Nanobody mutations against a periplasmic heavy metal sensor

The target is a periplasmic heavy metal sensor from Flavobacteriaceae. Its site spans helices and loops, mixing charged side chains with nonpolar patches.

Target sequence: MLTKALNIGLMAMNHQIFKYFIFQNSNTMKKLILLLTLFIGFAAQAQDPFLQKDADDYEIRADALTETYNAELALTSKQELLFKKKIEEFLPRYDKIRQNLEGREKLNSLLSLGEEESAEMRDILTQPQFDLYVRLKEKIQPLGRVDTKQKK

Starting nanobody sequence: DVQLVESGGGLVNPGGSLRLSCAASGRTISFQVVGWFRQAPGKEREFVVAIAGGRIIKDAVSLEGRFTISRDNAKNTVYLQINSLRPEDTAVYYCASAPIENLHRVYPVDGWDYWGQGTLVTVSS

The two are predicted to dock like this:
Amino acid sequence: MLTKALNIGLMAMNHQIFKYFIFQNSNTMKKLILLLTLFIGFAAQAQDPFLQKDADDYEIRADALTETYNAELALTSKQELLFKKKIEEFLPRYDKIRQNLEGREKLNSLLSLGEEESAEMRDILTQPQFDLYVRLKEKIQPLGRVDTKQKK
Amino acid sequence: DVQLVESGGGLVNPGGSLRLSCAASGRTISFQVVGWFRQAPGKEREFVVAIAGGRIIKDAVSLEGRFTISRDNAKNTVYLQINSLRPEDTAVYYCASAPIENLHRVYPVDGWDYWGQGTLVTVSS
Repeated sequence: MLTKALNIGLMAMNHQIFKYFIFQNSNTMKKLILLLTLFIGFAAQAQDPFLQKDADDYEIRADALTETYNAELALTSKQELLFKKKIEEFLPRYDKIRQNLEGREKLNSLLSLGEEESAEMRDILTQPQFDLYVRLKEKIQPLGRVDTKQKK
Repeated sequence: DVQLVESGGGLVNPGGSLRLSCAASGRTISFQVVGWFRQAPGKEREFVVAIAGGRIIKDAVSLEGRFTISRDNAKNTVYLQINSLRPEDTAVYYCASAPIENLHRVYPVDGWDYWGQGTLVTVSS
């Protein structure tokens, strides 16, 4: 209801704006454009607060992981940026597996995803760094403590 | 295999200070998020503060900066400095740890893998 009333009001306002455009009053037009730009920037309200929080959470988690690895790997600034972005790319995929799968399927999917992540890290890390990364990964990012302790 | 041992609790007057210690073995604390919880008599265990790498994660609502966490990697130990102690700070204080990637879910108790036995802090009224 409000959206349709806003659209009708925008059409009425557009006729007023057209009159301003025809009149060539650029100051009023610039202010109207700024207000529309504020609505677009204010369309931060269009972002789900939980979705925005989730995106910030992945960035913060990737930063923390990268800092932890960097203390051991001595990454260059370029490597650190690429490493962080790679971690941030993979975190949602790990989360989906942990949320949606159970048991052996979860463990196998986590292992497969971990291998994919490691393969992509080869493009970022030197061989000595990569060899250490693989050893650290078991301690810094354990895949499934409950699943690895799976009783049998 | 992983052990967390809290120490430093005791009886303190209002306005006083304590430093709690959480000594870890079996895991490298710099690879973990390490946090402090407290449990007052008759209440649920509640989050106080955590450290993850260079990040400090606080309860957004309370504590007013009276609780400061720090880490000594060489001693594999985390500290909780409690200043301006109040009677309502009386509780058993627990240390906990989890993988550093779990820093986004530190507030609930079920987000943590390992716990110490706790150390009692009593603030006289």

All structures and outcomes here are computed, and none is measured. Numbering runs sequentially along each chain, without an antibody scheme. Each trial mutates the best nanobody so far, called the reference.

What does E101T do in CDR3, the third binding loop? It ranks better and becomes the reference. Glutamate lay against target L65 and hydrogen-bonded through its backbone to R61, whereas the smaller threonine meets Q141. The nanobody shifts, bringing CDR2 against target P49 and F50, so the benefit may be indirect.

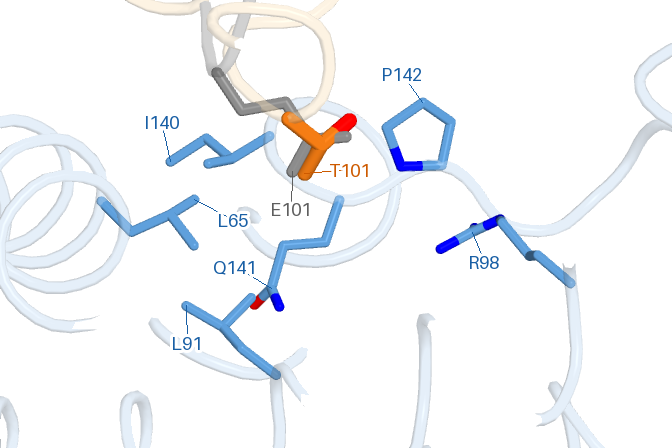
E101T near target L65 and Q141, with the old side chain gray, the new orange and target residues blue. These views use one predicted model apiece and draw its polar contacts as dashes; the description keeps to bonds found in a majority of the models.

How does I100Y/T101S/L103P, all in CDR3, fare? It ranks far worse. The old side chains covered target A64, L65, Q141 and R61, and the variant cannot be placed reliably. Tyrosine may crowd the helix, or proline may distort the loop.

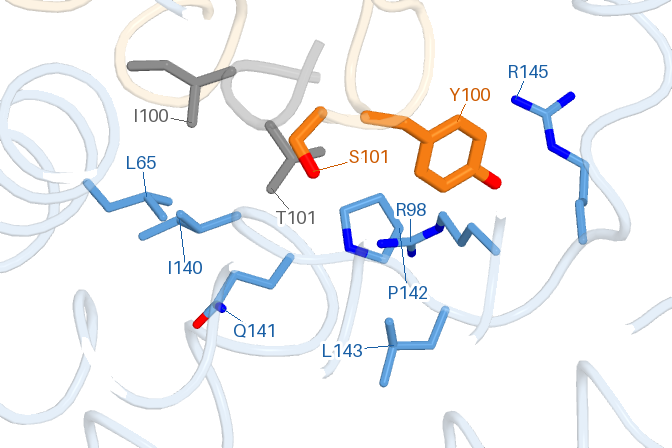
I100Y/T101S overlaid on the reference pose, near target L65 and Q141.

What about I56T/N102Y/L103M/V106I, across CDR2 and CDR3? It ranks higher, and all four mutations carry forward. Where asparagine had no lasting contact, Y102 lies against target R98 and R145 and hydrogen-bonds to R98 and the L143 backbone. Aromatic rings suit arginine's flat charged group, making this a plausible contributor, though it is not tested alone. In the shifted pose, binder M103 meets target R61 and A64, while T56 and I106 make little contact.

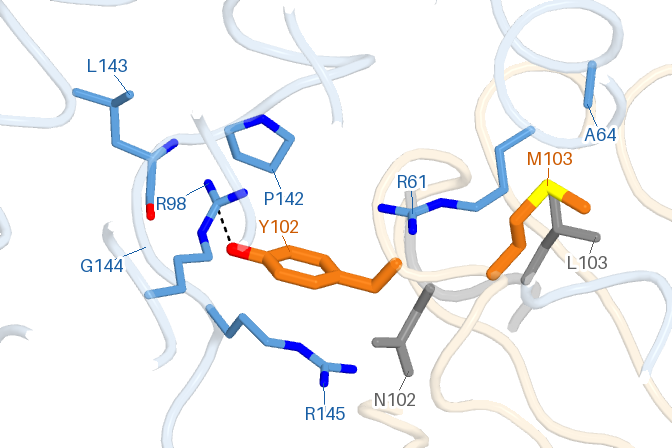
N102Y/L103M among target R61, A64, R98 and R145.

What follows from Q32L/T101E/Y102N, in CDR1 and CDR3? The design ranks far lower. Binder E101 forms a salt bridge with target R98, but N102 only grazes R145, and position 32 stays unengaged. The new charge pair apparently cannot replace the tyrosine's contacts.

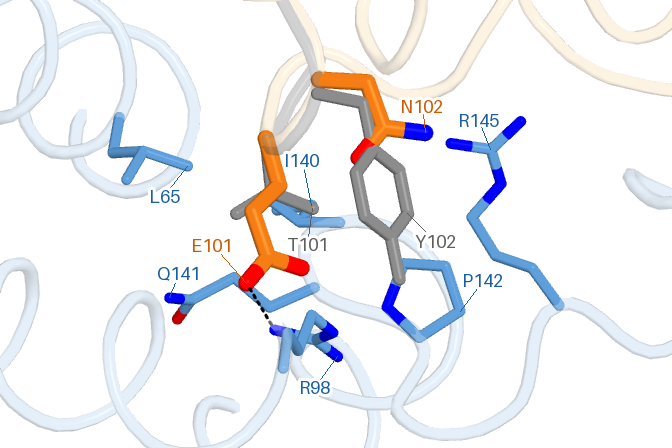
T101E/Y102N near target R98 and R145, with the old binder overlaid on the new pose.

Where does S30R/H104N/R105Y, in CDR1 and CDR3, land? It ranks better and is the new reference. Serine only brushed target T68, whereas R30 forms a salt bridge with E72. Binder N104 stays against target R61 but moves its hydrogen bond to D95. Replacing binder R105 removes a positive charge near target R98 and R145. Improved charge matching may explain the combined gain.

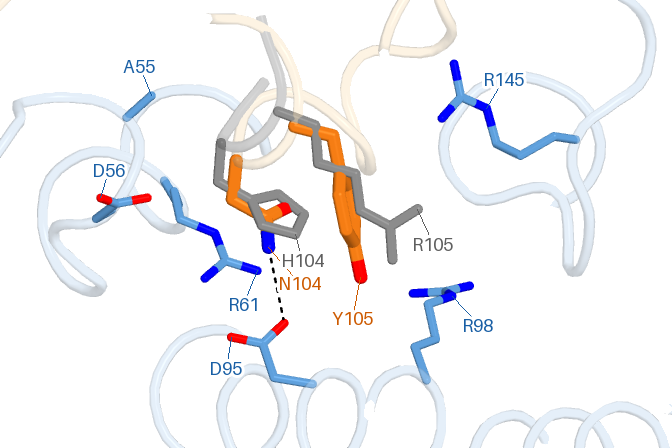
H104N/R105Y beside target R61, D95, R98 and R145.

How does G53Y/T56V/Y114H, in CDR2 and CDR3, compare? It ranks far worse. All three original residues made only glancing contact. Y53 now presses on target E67, the other two disengage, and binder I57 and K58 lose target A55 and D54. A ring replacing glycine may push CDR2 out of place.

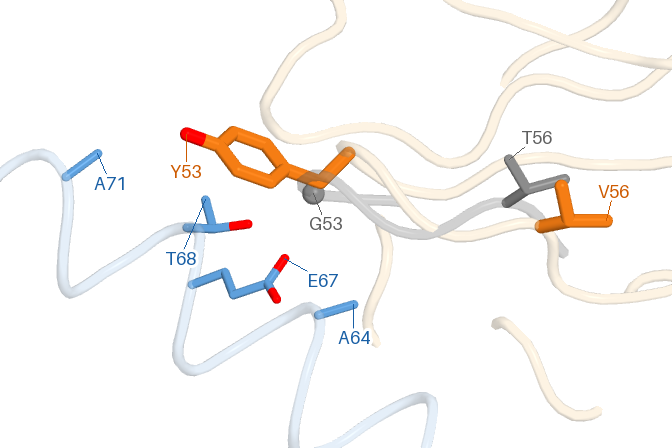
G53Y/T56V with target A64, E67 and T68.

What happens with R30K/A52L/Y102H/Y105V, spanning all three loops? It ranks far lower. In a shifted pose, binder L52 and V105 gain packing on target I60 and R98 respectively. However, K30 lacks the bridge to target E72, and H102 gives up the hydrogen bonds to the backbone of P142, L143 and G144. Similar charge or aromaticity seems insufficient to preserve these contacts.

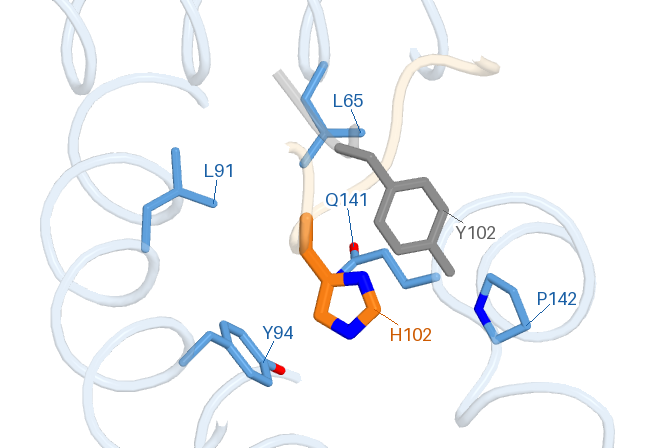
Y102H near target Y94 and Q141, with the old binder overlaid on the new pose.

What does I100S do alone in CDR3? It ranks far worse. Isoleucine rested on target A64 and T68. Serine meets A64 and L65, but the pose moves and CDR2 loses target D54, A55 and I60. A sizeable nonpolar side chain here probably seats the whole nanobody.

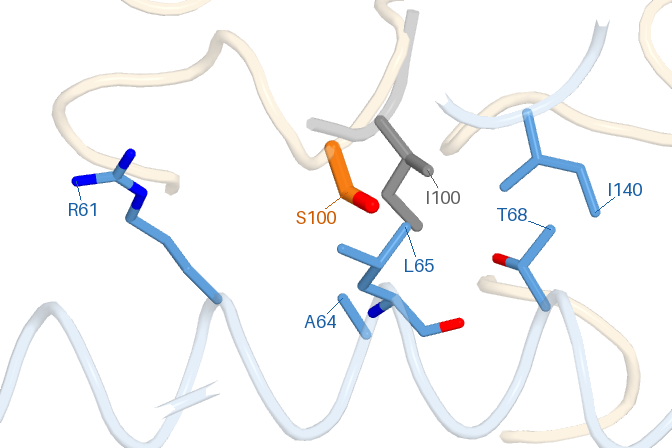
I100S beside target A64, L65 and T68.

And R30N/G54E/P99Y/N104Y, across all three loops? This variant ranks far lower. The tyrosines reach target R145 and R98, but the nanobody moves, losing its salt bridge to E72 and hydrogen bonds to E67 and D95. Binder E54 may also be repelled by the acidic helix.

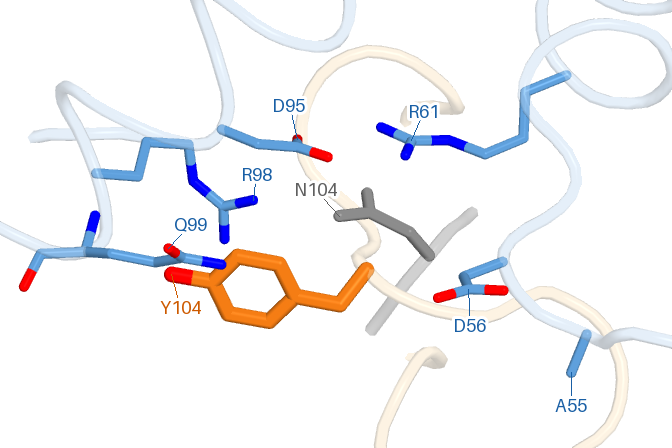
N104Y near target R61, D95, R98 and Q99.

What comes of G53E/K58H/D110P, in CDR2 and CDR3? It ranks far worse, with no dependable pose. Binder G53 sat close to target E67, where glutamate could bring both crowding and repulsion. Disturbing binder K58's backbone bond to target D54, or stiffening CDR3 with proline, could also matter.

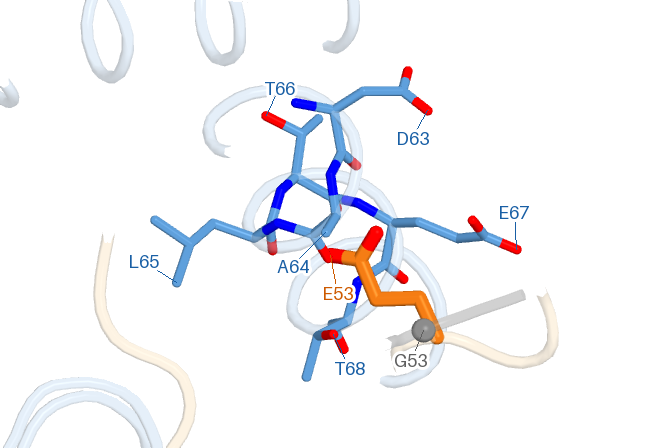
G53E overlaid on the reference pose, near target D63 and E67.

How does R30S/A98G/Y102N, in CDR1 and CDR3, turn out? It ranks far lower. The bridge to target E72 disappears, binder G98 loses a faint contact, and N102 merely skims target R98 and R145. Losing two likely anchors together may explain the shifted pose.

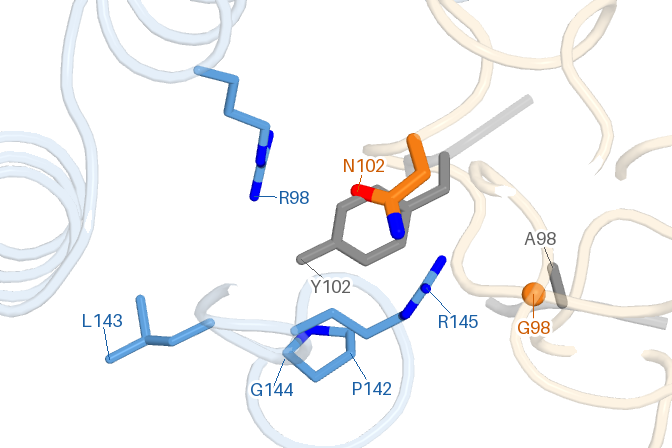
A98G/Y102N with target R98, L143 and R145.

What is the effect of I100M in CDR3? It ranks about the same, so the reference keeps isoleucine. Methionine retains target A64 and T68 and adds L65 and I140, while binder Y102 loses target R98. These changes may cancel out, and the contrast with serine suggests that nonpolar bulk is what counts.

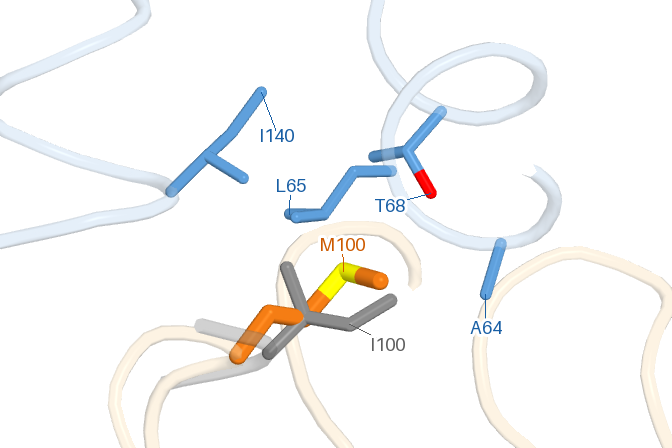
I100M among target A64, L65, T68 and I140.

What about F31D/A98S/M103I/N104D, in CDR1 and CDR3? It ranks far worse, and its placement is uncertain. Binder F31 nestled against target L136, K139 and I140, a largely greasy surface ill suited to aspartate. Binder D104 would also put a negative charge beside target D95.

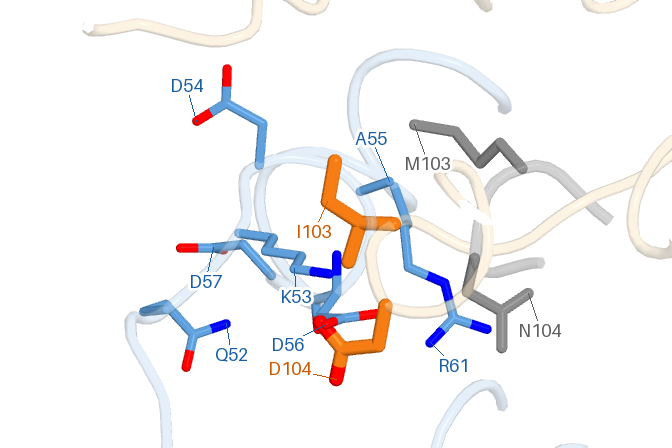
M103I/N104D overlaid on the reference pose, near target A55, D56 and R61.

How does R30Q/G53R/R55S/D59E, in CDR1 and CDR2, fare? It ranks far lower. Binder Q30 keeps a hydrogen bond to target E72, and R53 leans on E67 and T68. But S55 loses target I60 and the D63 salt bridge, and binder E59 makes no stable contact. An arginine at 53 seemingly cannot replace the two removed.

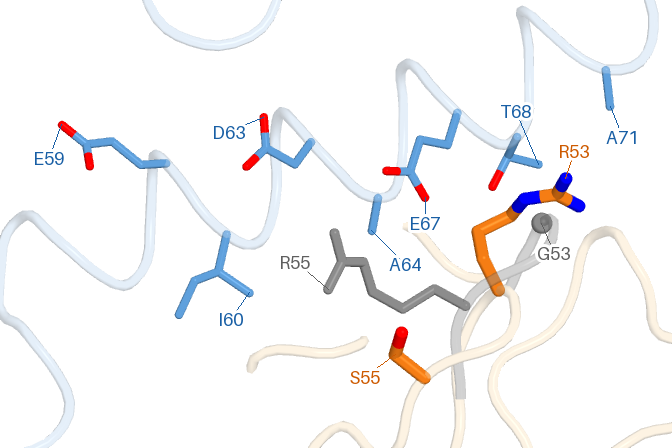
G53R/R55S beside target I60, D63 and E67.

What does Y102R/I106T/G111L do to CDR3? The design ranks far worse and finds no reliable pose. Arginine would face target R98 and R145 with like charge, where tyrosine packed against them. Binder I106's contact with target A55 and G111's backbone bond to R145 may suffer too.

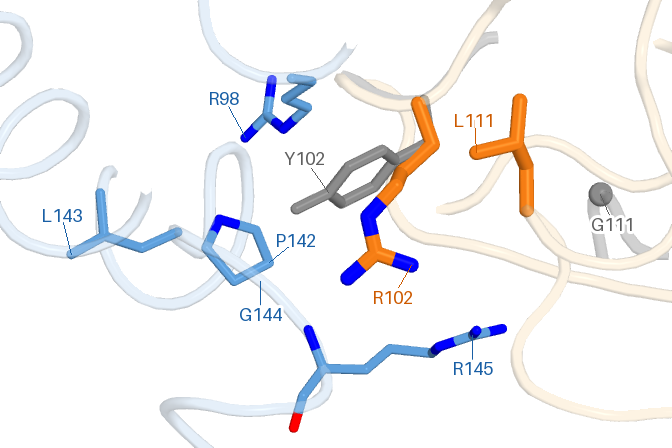
Y102R/G111L with target R98, G144 and R145.

Where does G54K/T101I/Y102N/Y107R, in CDR2 and CDR3, land? It ranks far lower. Binder K54 keeps the backbone bond to target E67, and I101 gains packing but loses its bond to I140. N102 sheds the tyrosine's network, and R107 lets go of target K53 and A55. Removing both rings is a likely cost.

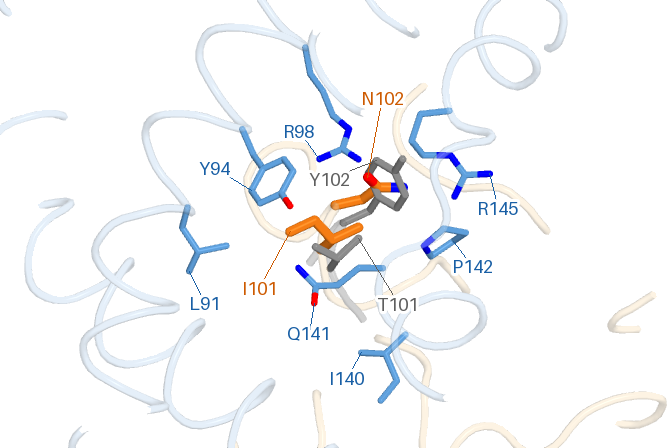
T101I/Y102N near target Y94, R98 and Q141.

What results from F31I/I100S/G111Q, in CDR1 and CDR3? It ranks far worse, without a trustworthy pose. I100S is already damaging alone, so the costs of removing the ring beside target I140 and the glycine beside R145 remain unknown.

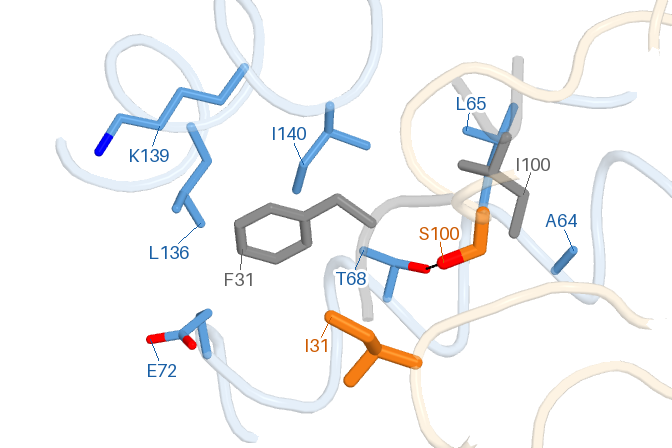
F31I/I100S with target A64, T68, L136 and I140.

How does P99K/Y102F/Y107Q, all in CDR3, compare? It ranks far lower and cannot be positioned with confidence. Phenylalanine lacks tyrosine's hydrogen-bonding hydroxyl, but replacing the proline on target P142 or the ring on K53 and A55 could matter as much.

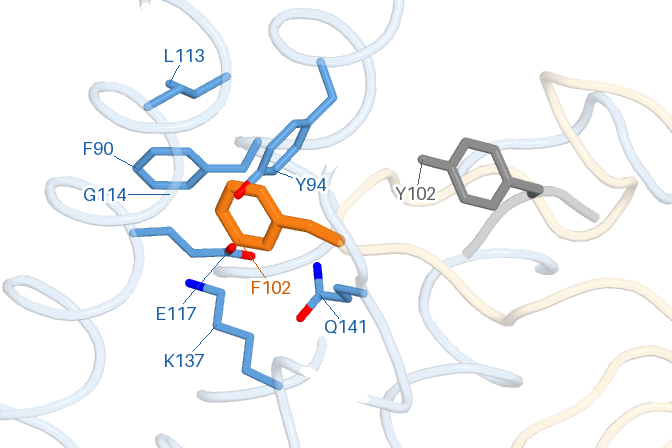
Y102F overlaid on the reference pose, with target F90, Y94 and Q141.

The best design overall comes from the fifth trial and carries S30R/I56T/E101T/N102Y/L103M/H104N/R105Y/V106I. It ranks far better than the start, with a confidently predicted interface.

Final sequence: DVQLVESGGGLVNPGGSLRLSCAASGRTIRFQVVGWFRQAPGKEREFVVAIAGGRTIKDAVSLEGRFTISRDNAKNTVYLQINSLRPEDTAVYYCASAPITYMNYIYPVDGWDYWGQGTLVTVSS

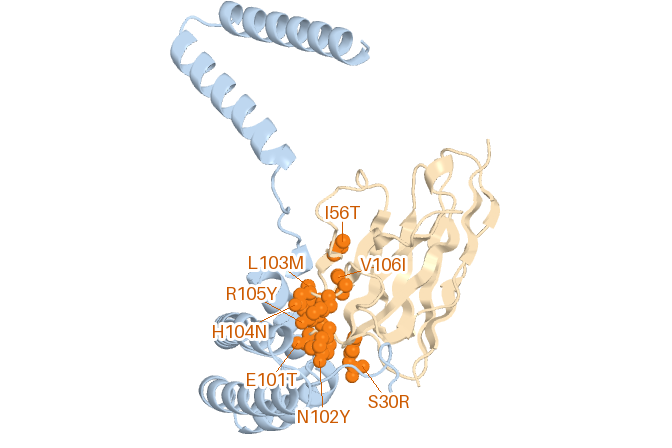
The final complex, with the target pale blue, the binder pale orange and side chains that differ from the start as orange spheres.

What does this target want from a binder? The predictions favor a CDR3 with isoleucine or methionine at 100 against target A64 and T68, threonine at 101 beside Q141, and tyrosine at 102 engaging R98, R145 and the neighboring loop backbone. Binder M103 and Y107 cover target A55, and N104 offers a neutral partner to D95. In the other loops, they favor arginines at 30 and 55 facing target E72 and D63, phenylalanine at 31 on L136 and I140, and glycine at 53.

The predictions disfavor positive charge near target R98 and R145, acidic residues facing its acidic helix, bulk at binder position 53, serine at 100 and loss of Y102. Only positions 100 and 101 are tested singly, so the other preferences are inferred from grouped mutations.